# Tuning a minibinder against SarZ, step by step

The starting design is a helical, 66-residue minibinder that sits against the HTH-type transcriptional regulator SarZ from Holdemania, using mainly its first, second and fourth helices.

Target sequence, possibly one domain of the protein: MKRIRRCLMQVSFSYLICQLRKDYTAFLQSRLDAFELTVGLFPYLIYLEHAGACTPSAMAKQLRQDNGHITRCLDKLEKLDCLKRCRSEQDGRAFVVSLTEKGRQICQEITAANRQWEQRALENLSEDQKNQLNQLLIQVVQDLRPAR

Starting binder: QPRKLTEEEAELAIQAILAMSPDEFADAFGDDDDDEDLSPEERREKRRRNRANLLQGWIDIFEAQQ

Modelled complex:
């Protein structure tokens, strides 16, 4: 047991980061594949869960994206039956978008799957070890950011 | 009307953006190749900017809930 831990500690930190990133990215994409979604569309899907009914222009402004890009994103999600367009009751000339039940279900299932991945990835660590790992990684991340 | 996201939901949106390079993210979106006149260097820079903008938009949402 100790000999196995020492062998793993001899690999570089950058190797570990790349391996973890690869495993996590593959996990996330594999769960989204079941819904015909890509990782690139998921941040837009979960934005709609946050915003509720919103106009495409408000979404573009909040996410710092141009209107054309947001329109194409919403078209892709609508084709997947993840959102619907409705007329605004406050402004009859405006249309809003909101999640369908399928869109909400996807957000819930991906969030739950992510929780399961984190639990499994850390399952052999004690709570003290999880906390220490988190604090050490926070320190490393903060030290890599440019000084202000 | 906006509802407060759980911490987990907000982090997941940010994690989905960070899990990929700008090129991987753009390919997963399937859209930015409409700009036929861009050099490879210009396309790479546009992709970096678009991803950085999306990330900052999500960071703004997350921080507003704190």

Helix 1 puts L12, A16 and I17 against a hydrophobic patch around target F42 and P43. Helix 4 lays L54, W58 and I61 across target Y44, Y47 and L63, helix 2 reaches target H69, and the N-terminal loop runs past target E49 and H50. All structures and binding changes here are computational predictions, not observations.

Each step changes the baseline, meaning the best binder so far, and changes carry forward only where stated.

## 1. D31E

Binder D31, in a loop, forms a salt bridge with target R72. Lengthening it to glutamate leaves the ranking about the same. E31 finds no steady partner, which suggests that this bridge is dispensable.

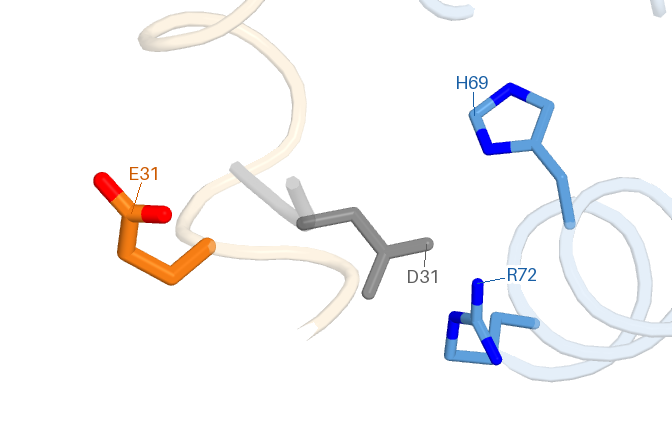
D31E beside target H69 and R72, with the old side chain gray, the new one orange and target residues blue. Dashes in these pictures mark polar contacts in a single prediction; the text counts only contacts that most of the models share.

## 2. E9V and G57E

Binder E9 in helix 1 rests on target I46, near the like charge of target E49, while G57 in helix 4 grazes target Q62, L63 and R64. The pair ranks far worse. The model cannot place this variant with confidence, so contacts cannot explain the loss, and neither change can be singled out.

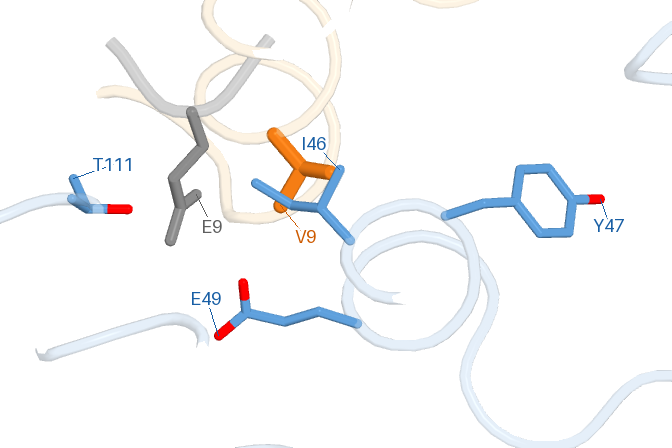
E9V, laid onto the earlier pose, with target I46, Y47, E49 and T111.

## 3. E8G and D32P

Binder E8 in helix 1 touches target T111 and pairs with target R115; loop residue D32 has no steady partner. This combination underperforms in silico. G8 loses those contacts, while P32 leans on target R72. Glycine may destabilize the helix, or proline may constrain the loop unfavorably.

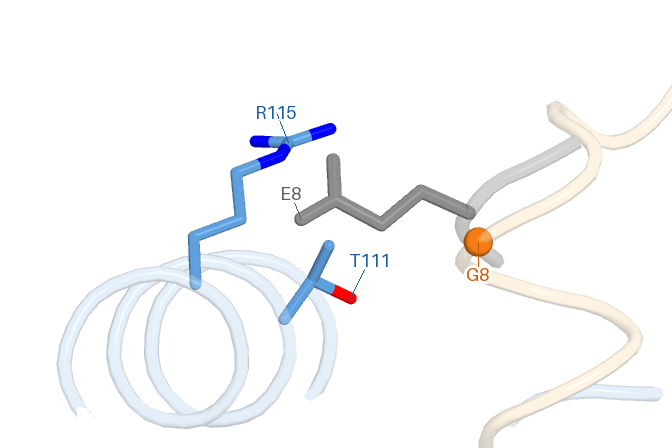
E8G with target T111 and R115.

## 4. S21T

Binder S21, in a loop, only brushes target R21. Threonine is predicted to be tolerated. Its contact is just as marginal, so the added methyl group probably has little to do.

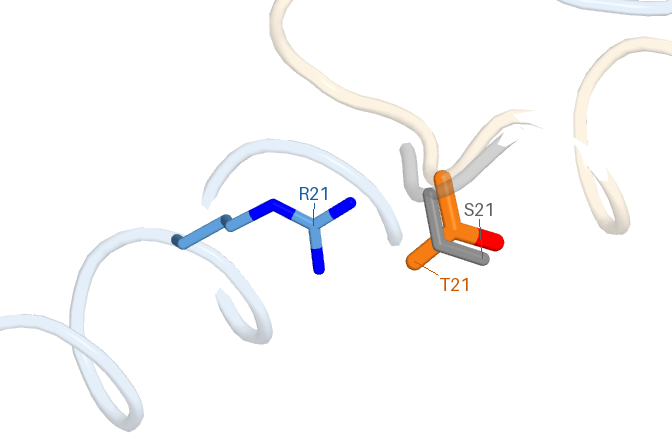
S21T beside target R21.

## 5. A16M and R47F

Binder A16 in helix 1 sits on target P43, while R47 in helix 4 makes no lasting contact. The variant ranks better, and both changes enter the baseline.

M16 reaches target L28, L32, V39, F42 and P43, whereas F47 stays unengaged. A long, flexible, nonpolar side chain plausibly fills hydrophobic space that alanine leaves empty, although the change is not tested alone. Elsewhere, binder A19 and E24 lose polar contacts with target R21.

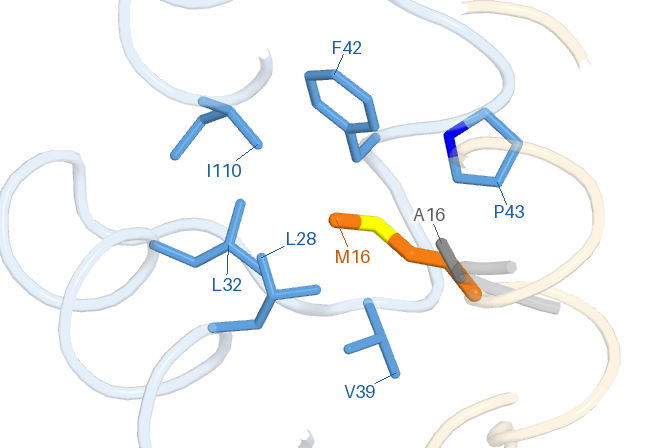
A16M among target L28, L32, V39, F42, P43 and I110.

## 6. D27E

Binder D27 in helix 2 makes a backbone hydrogen bond to target K76. Glutamate ranks level with the baseline. The bond persists, as expected for one that does not use the binder's side chain.

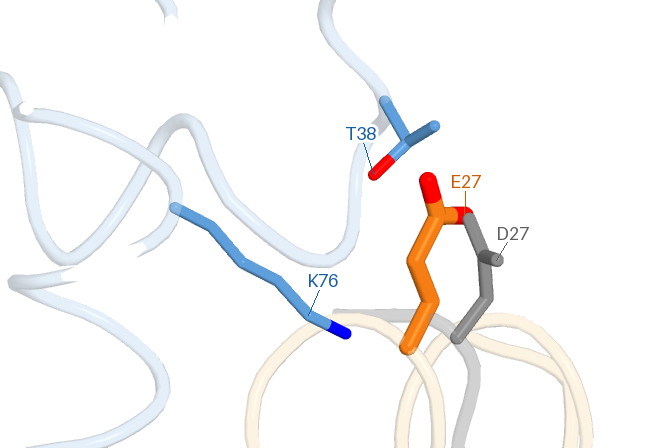
D27E with target T38 and K76.

## 7. P2H

Binder P2, near the N-terminus, skims target H50 and A51. Histidine makes no real difference in silico. It settles against target A51, a peripheral contact that apparently adds little.

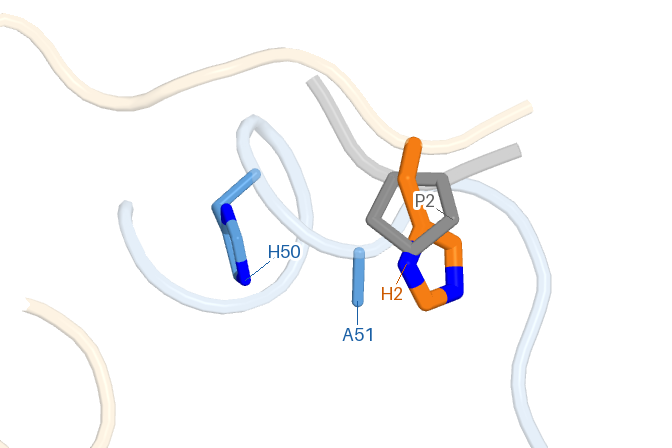
P2H beside target H50 and A51.

## 8. G57Y and Q65M

In helix 4, G57 grazes target Q62, L63 and R64, and the binder's Q65 brushes target H50. Together the changes are predicted to be tolerated. Y57 lies against target Y47, Q62 and L63, while M65 has no stable contact. Losses elsewhere, including binder R3's backbone pairing with target H50, may offset the added packing.

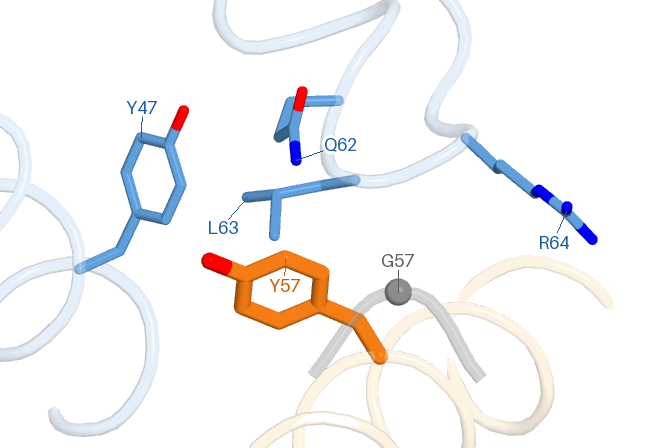
G57Y with target Y47, Q62, L63 and R64.

## 9. E8Q

Binder E8 contacts target T111 and forms a salt bridge with target R115. Removing its charge leaves the ranking essentially unchanged. Q8 hydrogen-bonds to target R115, so losing the salt bridge alone is unlikely to explain step 3.

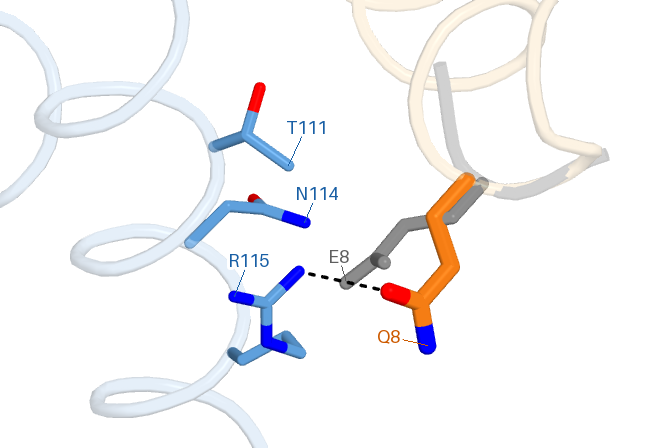
E8Q with target T111, N114 and R115.

## 10. D32Q and D60E

In this baseline, binder D32 forms a salt bridge with target R72, as D60 in helix 4 does with target R64. The variant performs about equally in silico. Q32 still rests on target R72 and E60 preserves its bridge, which probably leaves both edges much as they were.

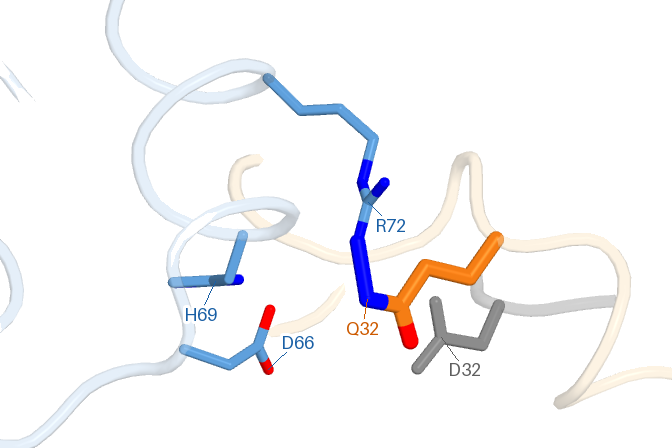
D32Q near target D66, H69 and R72.

## 11. P2N and I61Q

Binder P2 skims target H50 and A51, while I61 in helix 4 nestles against target Y47, H50 and Q62. The pair is predicted to be damaging. N2 remains marginal, and Q61 keeps target Y47 and Q62 but loses target H50. A polar amide may suit this aromatic surface less well than isoleucine, though the changes are not separated.

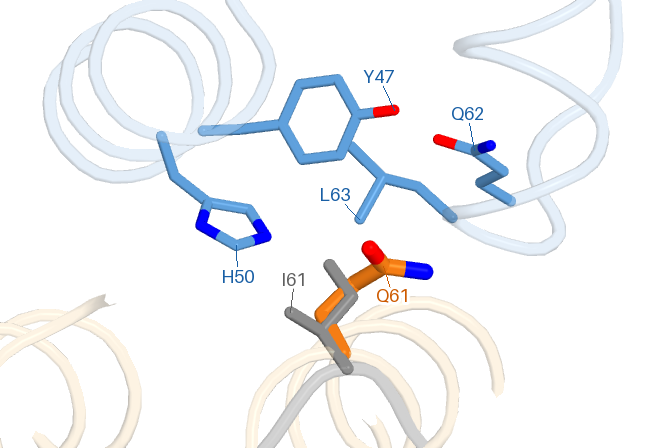
I61Q with target Y47, H50, Q62 and L63.

## 12. E8L and E9K

Binder E8 pairs with target R115, and E9 sits on target I46 near the acidic target E49. Replacing both ranks about the same as the baseline. L8 hardly reaches target R115. K9 gains a salt bridge to target E49 as binder R3 loses its own, so one bridge may simply replace another.

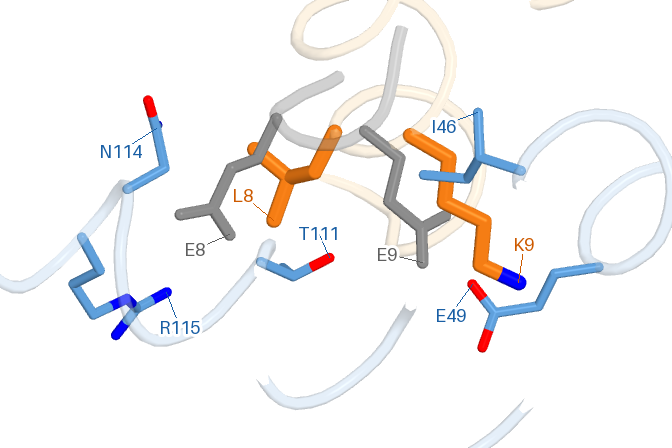
E9K and E8L with target I46, E49, T111, N114 and R115.

## 13. P2N and L5S

In the binder's N-terminal loop, P2 lightly touches target H50 and A51, and L5 rests on target H50. The ranking holds steady. Neither new residue keeps a contact, and binder R3 loses its bridge to target E49, suggesting that this loop contributes little. With P2N tolerated here, I61Q becomes the likelier cause of the drop in step 11.

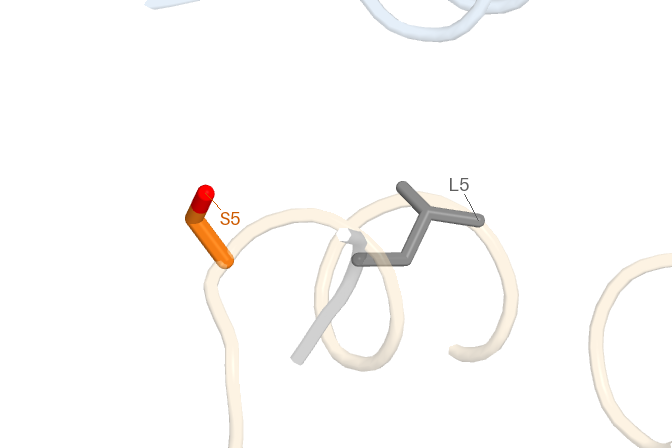
L5S, with the old binder laid onto the new pose and no target residue close enough to draw.

## 14. Q1S and D32S

Binder Q1 just reaches target A51, and D32 pairs with target R72. The two serines are predicted to be neutral together. S1 has no steady partner and S32 only grazes target R72, again suggesting that the loop's salt bridge is optional.

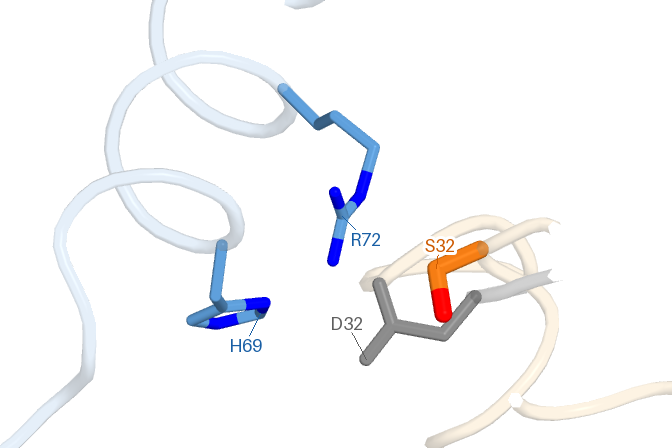
D32S beside target H69 and R72.

## 15. F29Q and N50S

Binder F29 in helix 2 lies against target Y44, H69 and C73, with a backbone hydrogen bond to target R72. N50 in helix 4 bonds through its backbone to target Q65. This pair outperforms the baseline in silico, and both changes are kept.

Q29 touches and hydrogen-bonds to target H69 and R72, while S50 retains the backbone bond. Glutamine may match these polar neighbors better than phenylalanine does, but a contribution from N50S cannot be excluded.

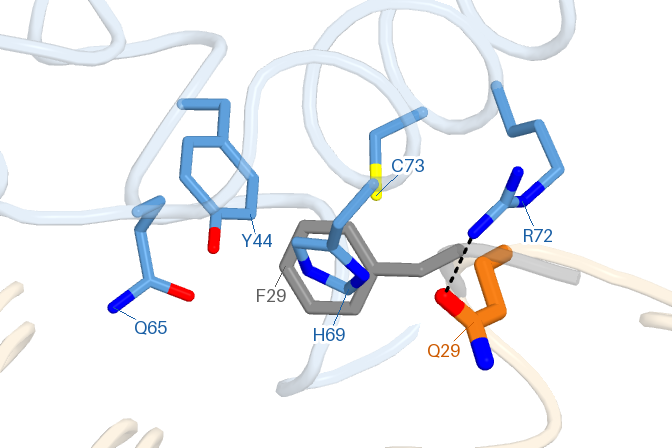
F29Q among target Y44, Q65, H69, R72 and C73.

## 16. M20S

Binder M20, in the loop after helix 1, covers target V39 and G40. Serine ranks about equally. It scarcely reaches either residue, so that packing may be minor, or balanced by gains such as binder M16 meeting target P43.

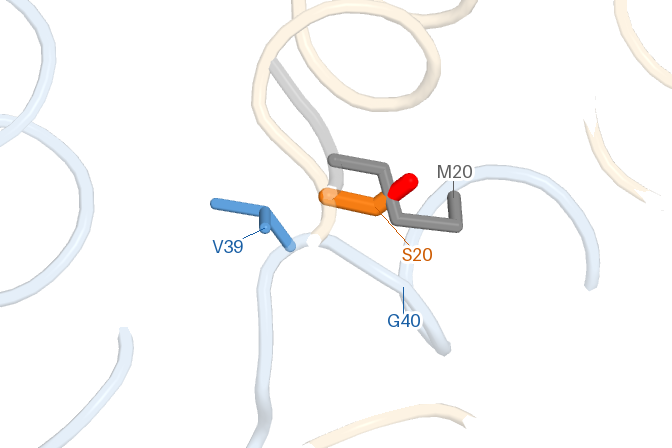
M20S with target V39 and G40.

## 17. G57Q

Binder G57 makes only glancing contact with target Q62, L63 and R64. Glutamine here ranks worse. Q57 presses on target L63 and R64, while binder W58 loses target L63 and binder Q56 loses target R64. It may be disturbing its neighbors' packing; size alone is a poor explanation, since tyrosine is tolerated in step 8.

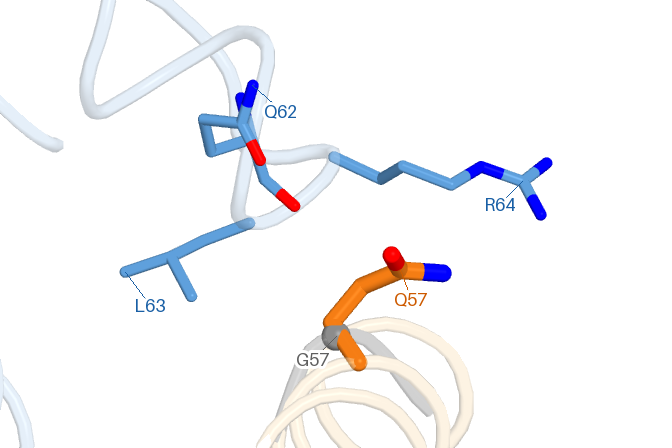
G57Q with target Q62, L63 and R64.

## 18. A19L

Binder A19, at the end of helix 1, touches target T25. Leucine is predicted to be advantageous and joins the baseline. L19 lies against target R21 and Y24, probably burying more nonpolar surface on the arginine's aliphatic stem and the tyrosine ring. As the only change, it can take the credit.

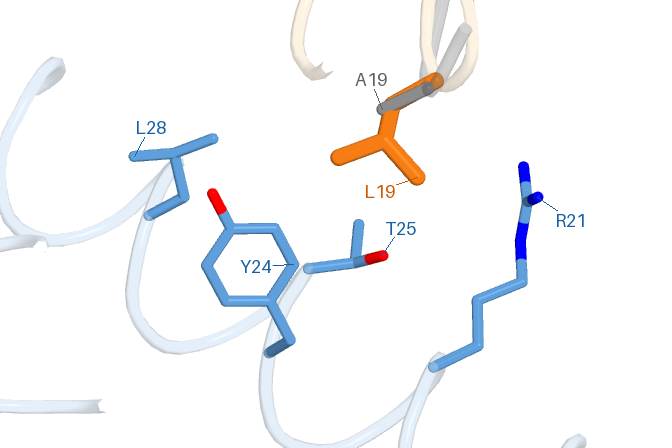
A19L with target R21, Y24, T25 and L28.

## 19. R48G and W58F

In helix 4, binder R48 has no steady partner, while W58 sits among target P43, I46, Y47 and L63. The changes are predicted to be tolerated, without a gain. G48 stays unengaged and F58 touches the same residues as tryptophan, so a smaller aromatic ring seems sufficient.

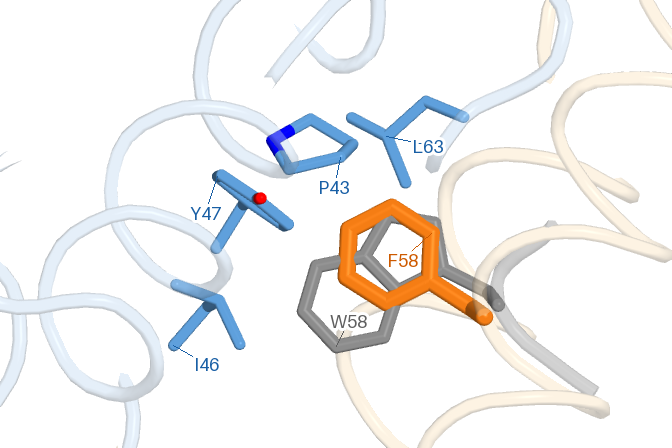
W58F among target P43, I46, Y47 and L63.

## The final design and what SarZ wants

The best design is the baseline from step 18, carrying A16M, A19L, F29Q, R47F and N50S. It ranks far better than the start, and its interface is predicted with confidence.

Final binder: QPRKLTEEEAELAIQMILLMSPDEFADAQGDDDDDEDLSPEERREKFRRSRANLLQGWIDIFEAQQ

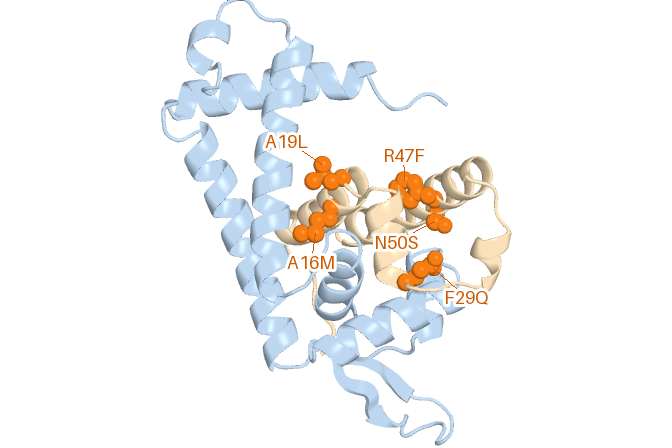
The final complex, with the target pale blue, the binder pale orange and side chains that differ from the start as orange spheres.

The predictions favor a hydrophobic interface carried by binder helices 1 and 4. On helix 1, L12 and I17 cover target F42 and P43, leucine at 19 meets target R21 and Y24, and methionine at 16 probably helps by reaching target L28, L32 and V39. On helix 4, L54, an aromatic at 58 and a nonpolar residue at 61 cover target Y44, Y47 and L63. Binder positions 12, 17 and 54 are never varied, so their roles rest on modelled contacts alone.

Near target H69 and R72, the predictions appear to favor a hydrogen-bonding side chain at binder position 29, with the caveat that glutamine arrives together with N50S. The binder's N-terminal loop and peripheral salt bridges accept many substitutions without a predicted gain.

The clearest single change to avoid is G57Q. The predictions also disfavor E8G with D32P, I61Q with P2N and, most strongly, E9V with G57E.